# A minibinder for a Bacillus adenosylcobinamide kinase

Our target is the bifunctional adenosylcobinamide kinase/adenosylcobinamide-phosphate guanylyltransferase from Bacillus.

Target sequence: MAASSIIFITGGVRSGKSRFAEEVAVKLAEQAGSSLLYLASGRTEDEEMKRRISHHRQERAESGSGWITLECPDGLEQAASELTPNSVVLFDCLTTHLNNRLFSEQDGWLDRDYCQHVKISIKESIMTIAVRCKAMIIVSNEILNESIRDNEVIYTYSKILGELHQWIVRQARSAYLVESGLTVEMKGEPQ

Starting binder: NNISNGIKLALLELQLGGGIDKEYFTEQIQKVIDKIEEEAEPNEKTKEALEALEELKEKAKEAESISELYEIYREVKKIVLSL

Backbone model:
């Protein structure tokens, strides 16, 4: 089923997971007619994200190939209309995306129905993209241990993120942990 | 390399479930132990790892905070990835 197109990449902050994810995407897109889609979860005021987007766009203008960048801080719906069956999609990242969705409405995170809606909406968006592309690479952070306290906001966020991670890994054909620039395949075919 | 795909998956499931509760952590640490007993080569390093994991499992039962559970799983990860 199309869920087998999902590749999950997790790791800590500054682990090198985004670089690894880009390398995987480029390798998968090395056939004629493939496109590389970068789904950016950062908001427009993120200067590092802006530089990354600008770099991708310049490369494409110069070579006629490279990344098509979509800025999706609040939702993934616009990505579906850009897909072809040969597209390789890099979703960077689930952690930021959940933060944007869960906290976009004042006190929404306190409402159980809202939280459930956000979780279900993210799952549906992932499936919609995954069935329409060659590969969907999802990047996410490990839950940060030093900011996790008995704090209701952090507990709610971490629980939803953990449930999404487990669901994604169950769908994924492969999963990787990236630690200090080293990658470990945690789920996949033995080769 | 003494780390089977089954052991890796069990560790990943524990890691991704962090913050759910200590009963879940305890259960998942036991699954890691079971997979190591089933699939890892029985040597002194594996025996030492299993003993350490049993201690960590008992600590998880007594954990009083999410931060303690997270530290326990970081130790579990360290032990397993060293096999």
């Amino acid at each position: 089923m199309a869920a087998s197109s999902i590749i999950f990449i997790t790791g800590g902050v500054r682990s090198g997971k985004s670089r690894f994810a880009e390398e995987v995407a480029v390798k998968l897109a090395e056939q004629a007619g493939s496109s590389l889609l970068y789904l950016a979860s950062g908001r427009t005021e993120d200067e590092e994200m802006k530089r990354r987007i600008s770099h991708h766009r310049q490369e494409r203008a110069e070579s006629g190939s490279g990344w098509i960048t979509l800025e999706c801080p609040d939702g993934l719906e616009q990505a579906a209309s850009e897909l072809t069956p040969n597209s390789v999609v890099l979703f960077d990242c689930l952690t930021t995306h959940l933060n944007n969705r869960l906290f976009s409405e004042q006190d929404g995170w306190l409402d159980r129905d809202y939280c459930q809606h956000v979780k279900i909406s993210i799952k549906e968006s992932i499936m919609t993209i995954a069935v329409r592309c060659k590969a969907m690479i999802i990047v996410s952070n490990e839950i940060l241990n030093e900011s996790i306290r008995d704090n209701e906001v952090i507990y709610t966020y971490s629980k939803i993120l953990g449930e999404l991670h487990q669901w994604i890994v169950r769908q994924a054909r492969s999963a990787y942990l990236v630690e200090s620039g080293l990658t470990v395949e945690m789920k996949g075919e033995p080769q | 390399n003494n780390i089977s795909n089954g052991i890796k998956l069990a560790l990943l499931e524990l890691q991704l479930g962090g913050g759910i509760d200590k009963e879940y952590f305890t259960e998942q640490i036991q699954k890691v132990i079971d997979k190591i007993e089933e699939e890892a080569e029985p040597n002194e390093k594996t025996k030492e790892a299993l003993e350490a994991l049993e201690e960590l499992k008992e600590k998880a039962k007594e954990a009083e905070s999410i931060s303690e559970l997270y530290e326990i799983y970081r130790e579990v990860k360290k032990i397993v990835l060293s096999l």

Every structure and verdict here comes from computation, and no affinity has been measured.

## Facing the target's strands

We begin with L81Y, in the binder's helix 4, and predicted binding stays about the same. The starting design has no reliable pose, so we have no old contacts to compare. The tyrosine only grazes the target's M186, apparently too little to matter. The starting design remains the parent, the best so far and the one we edit next.

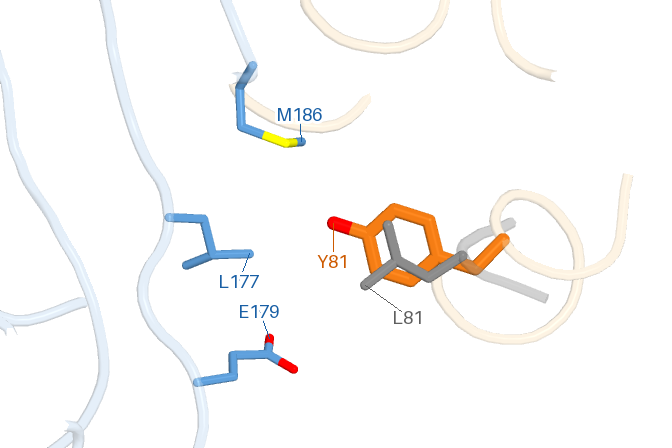
L81Y near the target's L177, E179 and M186, with the old side chain in gray, the new one in orange and target residues in blue. Here and below, any dashes link polar atoms that lie close in one sampled model; only those that persist from model to model count as bonds in the text.

Step two, Q15M in helix 1, is predicted to improve binding greatly. Where the glutamine version has no convincing placement, methionine rests against the target's L177, on a strand, and E142, in a loop. A flexible, nonpolar side chain probably suits this spot because it can settle against leucine without burying an amide that needs hydrogen-bond partners. This design becomes the parent.

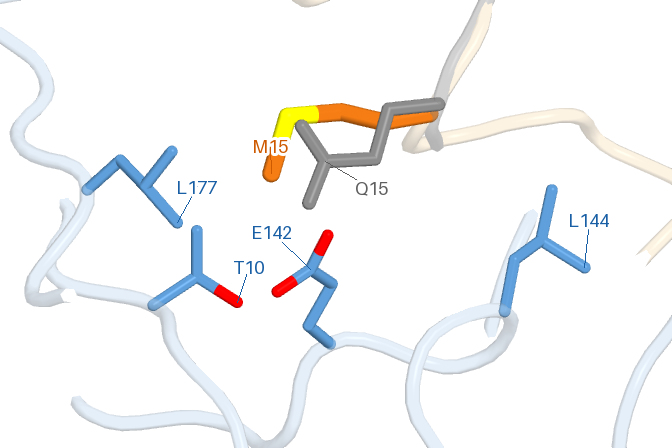
Q15M with the target's T10, E142, L144 and L177.

Next comes L12Q, one turn back along the helix, and it is predicted to impair binding severely. The parent's leucine lies against the target's V169 and M186; with glutamine, the binder no longer docks reliably. Those neighbours are both hydrophobic, so a polar amide is likely a poor match. We keep L12.

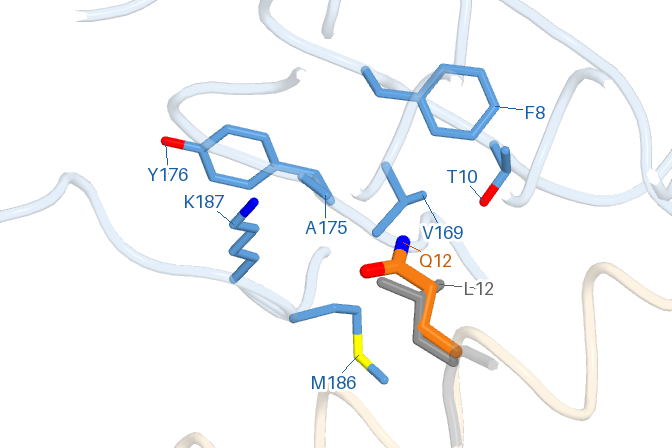
L12Q among the target's F8, T10, V169 and M186.

Step four, L9E/L14F, both in helix 1, is predicted to improve binding. L9 had leaned on the target's K187 and L14 had brushed L144, yet neither replacement makes a consistent contact. Elsewhere, the binder's loop residue I20 gains packing on the target's I154, while the binder's Y24 loses a hydrogen bond to Q166. These contacts don't clearly explain the gain, and we can't assign it to either edit. Both go into the new parent.

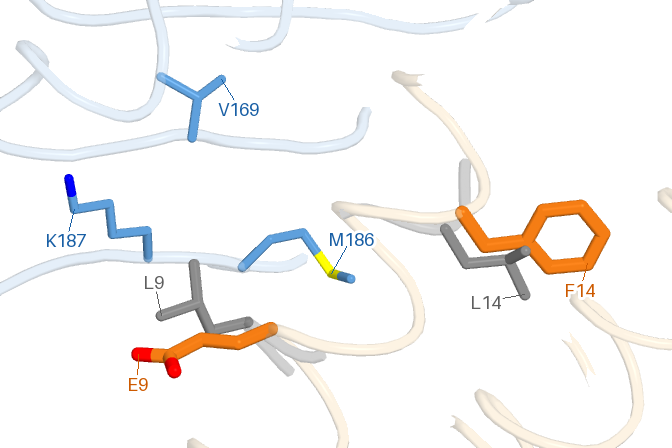
L9E/L14F, shown with the target's V169, M186 and K187.

Now K8F, also in helix 1, which is predicted to impair binding sharply. Lysine does two jobs here: its tip hydrogen-bonds to the backbone of the target's E185, and its carbon chain lies on M186. Phenylalanine packs on M186 and V184, but has no donor for that strand backbone. The binder's E13 picks up a backbone hydrogen bond to Q166, and I20 leaves I154. Extra packing seems a poor trade for the lysine's bond, so K8 stays.

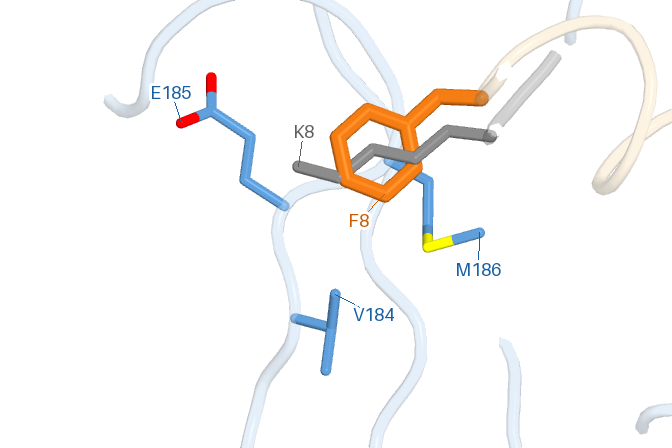
K8F beside the target's V184, E185 and M186.

With K8I, the prediction is again a large impairment of binding. Isoleucine preserves the contact with the target's M186 and loses the hydrogen bond to E185. An aromatic and an aliphatic replacement have now fared alike, which suggests that the polar tip is what they lack. The parent stands.

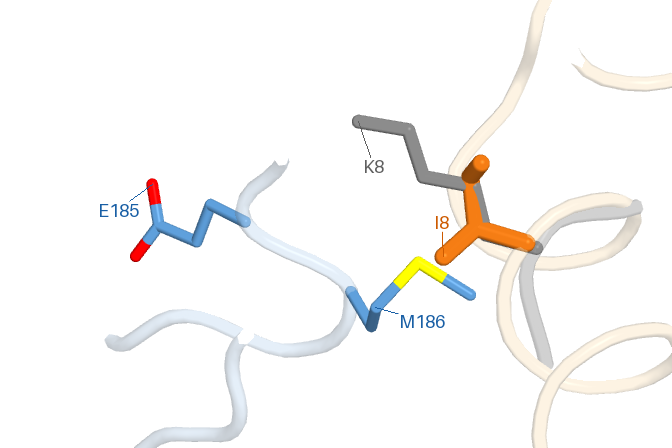
K8I beside the target's E185 and M186.

## Around the target's E142 and M186

In step seven, R74H/K77V in helix 4 is predicted to impair binding heavily. R74 only skims the target's N145, but K77 forms salt bridges with E142 and E179. Neither new residue holds a contact. Removing a positive charge from beside those acids is the likelier cause, although the paired edits don't let us prove it. We keep neither.

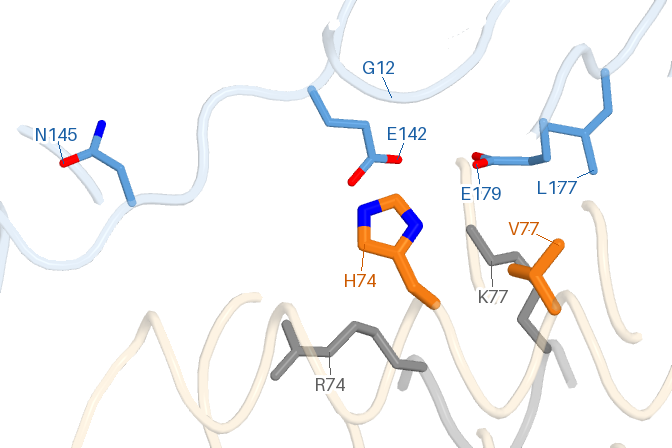
R74H/K77V with the target's E142, N145, L177 and E179.

K8E/L81A comes next, with a steep impairment in predicted binding. In the parent, K8 bonds to the target's E185 backbone and packs on M186, while L81 lightly touches L177 and M186. The variant has no dependable pose. Glutamate cannot donate that hydrogen bond and may be repelled by E185, which fits the other results at position 8, though shortening L81 could contribute too. Both edits are dropped.

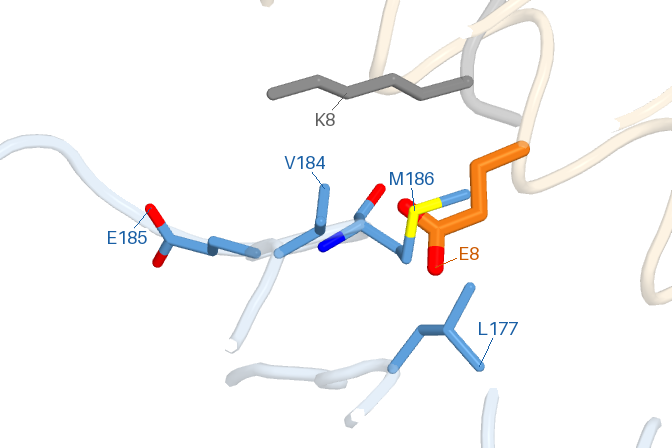
K8E, with the variant laid onto the parent's pose, near the target's L177, V184, E185 and M186.

Step nine, Y73N in helix 4, is predicted to impair binding. Tyrosine hydrogen-bonds to the target's E142; asparagine, though polar, is probably too short to reach and makes no lasting contact. The rest of the interface shifts. The binder's E13 gains a backbone hydrogen bond to Q166 and a salt bridge to R170, and Y24 bonds to Q166 again, but M15 loses E142 and I20 loses I154. The new polar contacts don't appear to cover the losses, and we keep Y73.

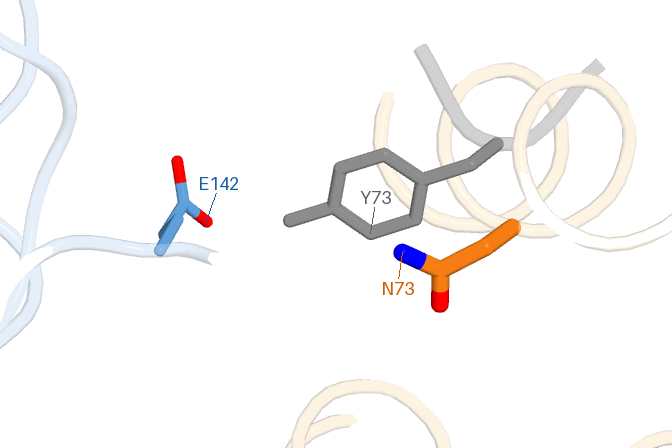
Y73N and the target's E142.

## Along the binder's first helix

What about F14N? It is predicted to impair binding drastically. F14 has no persistent target contact in this parent, yet with asparagine the binder loses its defined pose, so direct contacts don't explain the result. Perhaps a large nonpolar residue here, leucine or phenylalanine, supports the binder's own fold, and asparagine is also a poor helix former. F14 stays.

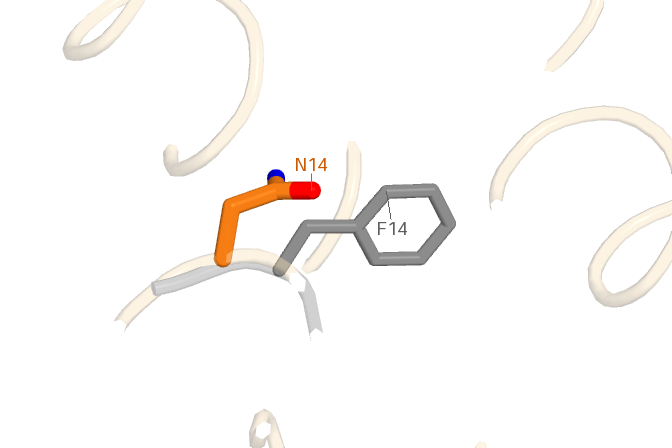
F14N, with no target residue close enough to be drawn.

Back at position 8, K8N is predicted to impair binding, though less than the earlier replacements. Asparagine still packs on the target's M186, but the lysine's bond to E185 is gone, presumably for lack of reach. The binder's N5 now bonds to the backbone of G188, and E9 makes a backbone-to-backbone hydrogen bond with M186 and packs on K187. These may soften the loss. Meanwhile the binder's L16 slips off V169, and I20 off I154. We stay with lysine.

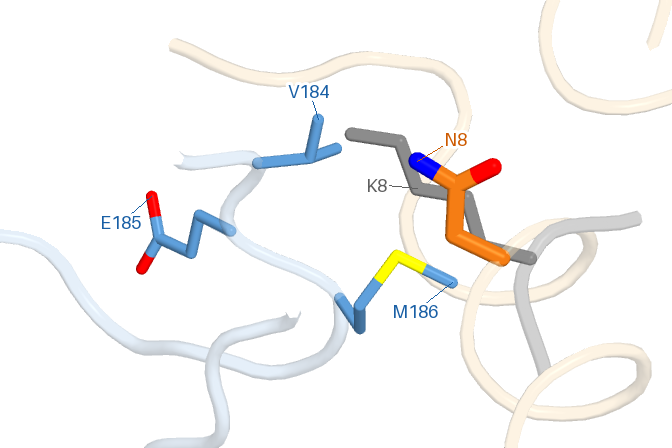
K8N next to the target's V184, E185 and M186.

Step twelve is L11P/K77R, and predicted binding is badly impaired. L11's packing on the target's M186 and K77's salt bridges to E142 and E179 give way to a complex with no settled arrangement. Proline is the natural suspect, since it breaks backbone hydrogen bonding within a helix, whereas arginine keeps the charge. But arginine isn't tested alone, so we can't clear it. Neither edit is kept.

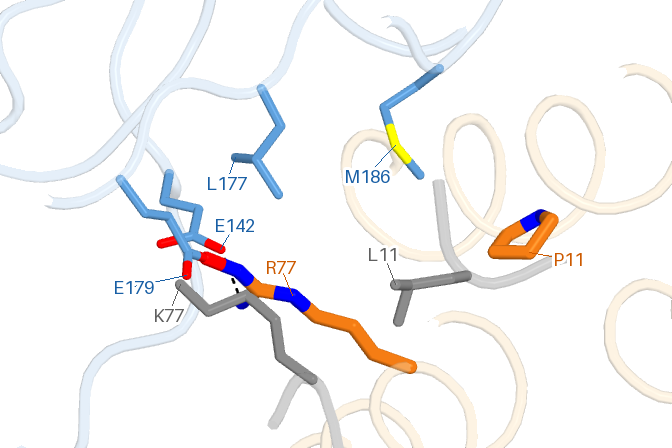
L11P/K77R with the target's E142, L177, E179 and M186.

For L16Q/K77E, we also get a large predicted impairment of binding. L16 normally nestles against the target's F8, H165 and V169, and K77 pairs with E142 and E179; the variant has no trustworthy pose. One edit puts an amide on a largely nonpolar patch, and the other points an acid toward acids. Either could be enough, and the parent is unchanged.

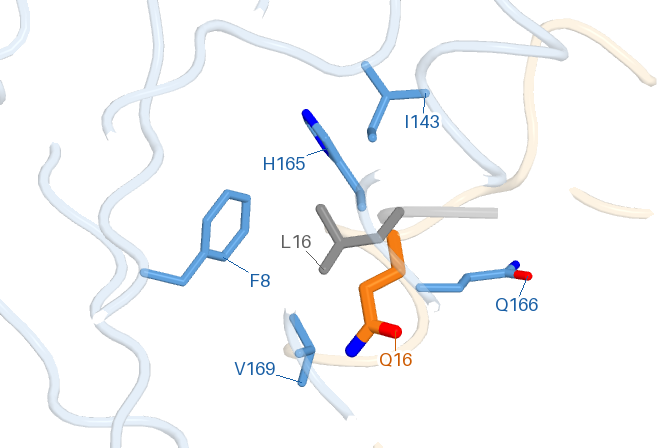
L16Q with the target's F8, I143, H165, Q166 and V169.

Then we have L12Y/D21E, which is predicted to impair binding. In this parent, L12 packs on the target's M186. Tyrosine keeps that, adds V169 and A175, and hydrogen-bonds to T10. Position 21, in a binder loop, has no regular contact with either acid. The binder's E13 gains a backbone hydrogen bond to Q166, while I20 loses I154. The larger ring may nudge the binder out of place, though D21E could share the blame. Notice that more local contacts need not make a better design. We keep the parent.

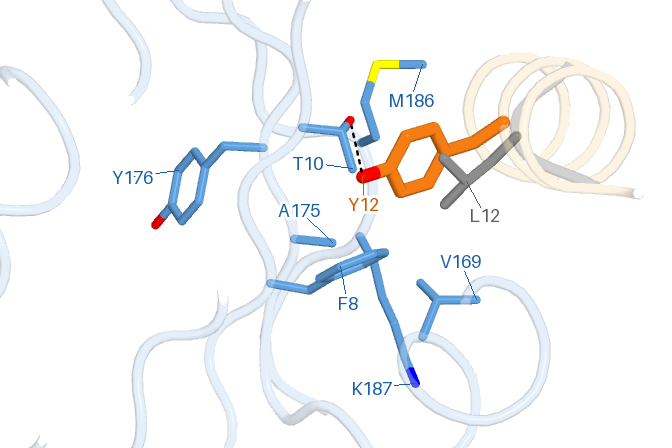
L12Y among the target's F8, T10, V169, A175 and M186.

## Helix 4 and the target's loop

Step fifteen, Y70F, is predicted to improve binding by a wide margin. Tyrosine packs on the target's L144; phenylalanine extends that to I143 and I148. Removing the hydroxyl plausibly lets the ring sit deeper in this hydrophobic loop. Nearby, the binder's G18 gains a backbone hydrogen bond to the target's S158, I20 packs on S158, and R74 packs on N145. This is our new parent.

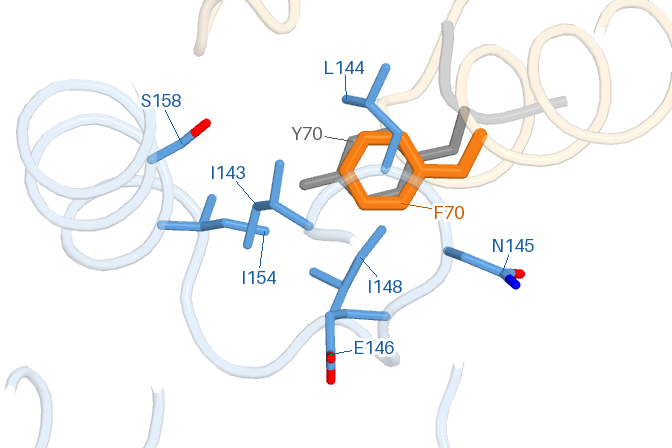
Y70F with the target's I143, L144, N145, I148 and S158.

The same substitution one turn along, Y73F, is predicted to impair binding. Y73 packs on the target's E142 and L144 and hydrogen-bonds to E142, while phenylalanine retains only L144. The binder's K77 gains packing on E179, but G18's bond to S158 and R74's contact with N145 disappear. This hydroxyl has a charged partner, which probably explains why it is worth keeping. Together with Y73N, the result suggests that the position needs both reach and a donor. Y73 stays.

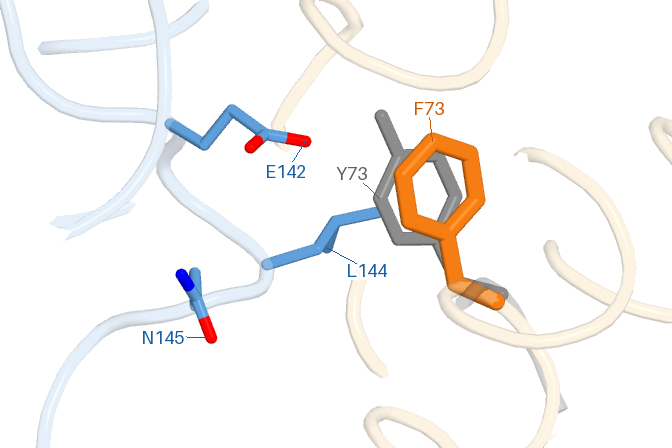
Y73F with the target's E142, L144 and N145.

## The interface as a whole

The best design is the one from step fifteen, carrying L9E/L14F/Q15M/Y70F. It has a confidently modelled interface and is predicted to bind far better than the start.

Its sequence: NNISNGIKEALLEFMLGGGIDKEYFTEQIQKVIDKIEEEAEPNEKTKEALEALEELKEKAKEAESISELFEIYREVKKIVLSL

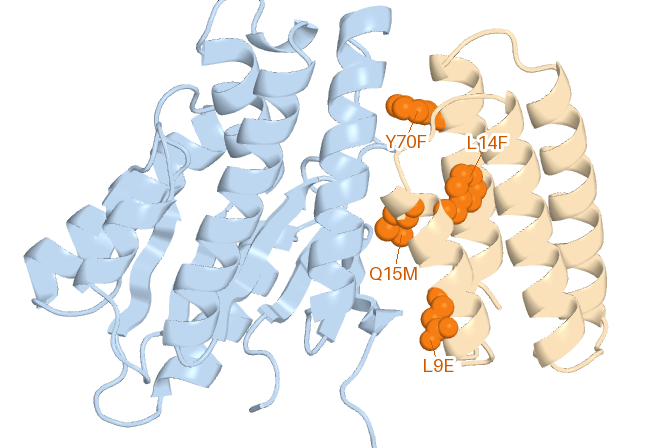
The whole final complex, with the target in pale blue, the binder in pale orange and side chains that differ from the start as orange spheres.

So what does this target want? Along helix 1, the predictions favor nonpolar side chains: the binder's L11 and L12 on the target's M186, M15 on L177 and E142, and L16 on F8 and H165. The best evidence is at positions 12 and 15, where glutamine alone does much worse. Position 14 also favors a large hydrophobe, and in the final model F14 reaches L144.

At the target's loop, the predictions favor phenylalanine at binder position 70, against I143, L144 and I148. The binder's F25 on L144, I66 on I148 and Y155, and I20 on I154, Y155 and S158 extend that surface, though none is edited here.

Polar groups are favored where they can reach a partner: the binder's K8 to the E185 backbone, Y73 to E142 and, on evidence from paired edits only, K77 to E142 and E179. The predictions argue against short or purely nonpolar residues at 8 and 73, against amides on the hydrophobic face and, more tentatively, against acids at 8 or 77, proline at 11 and extra bulk at 12.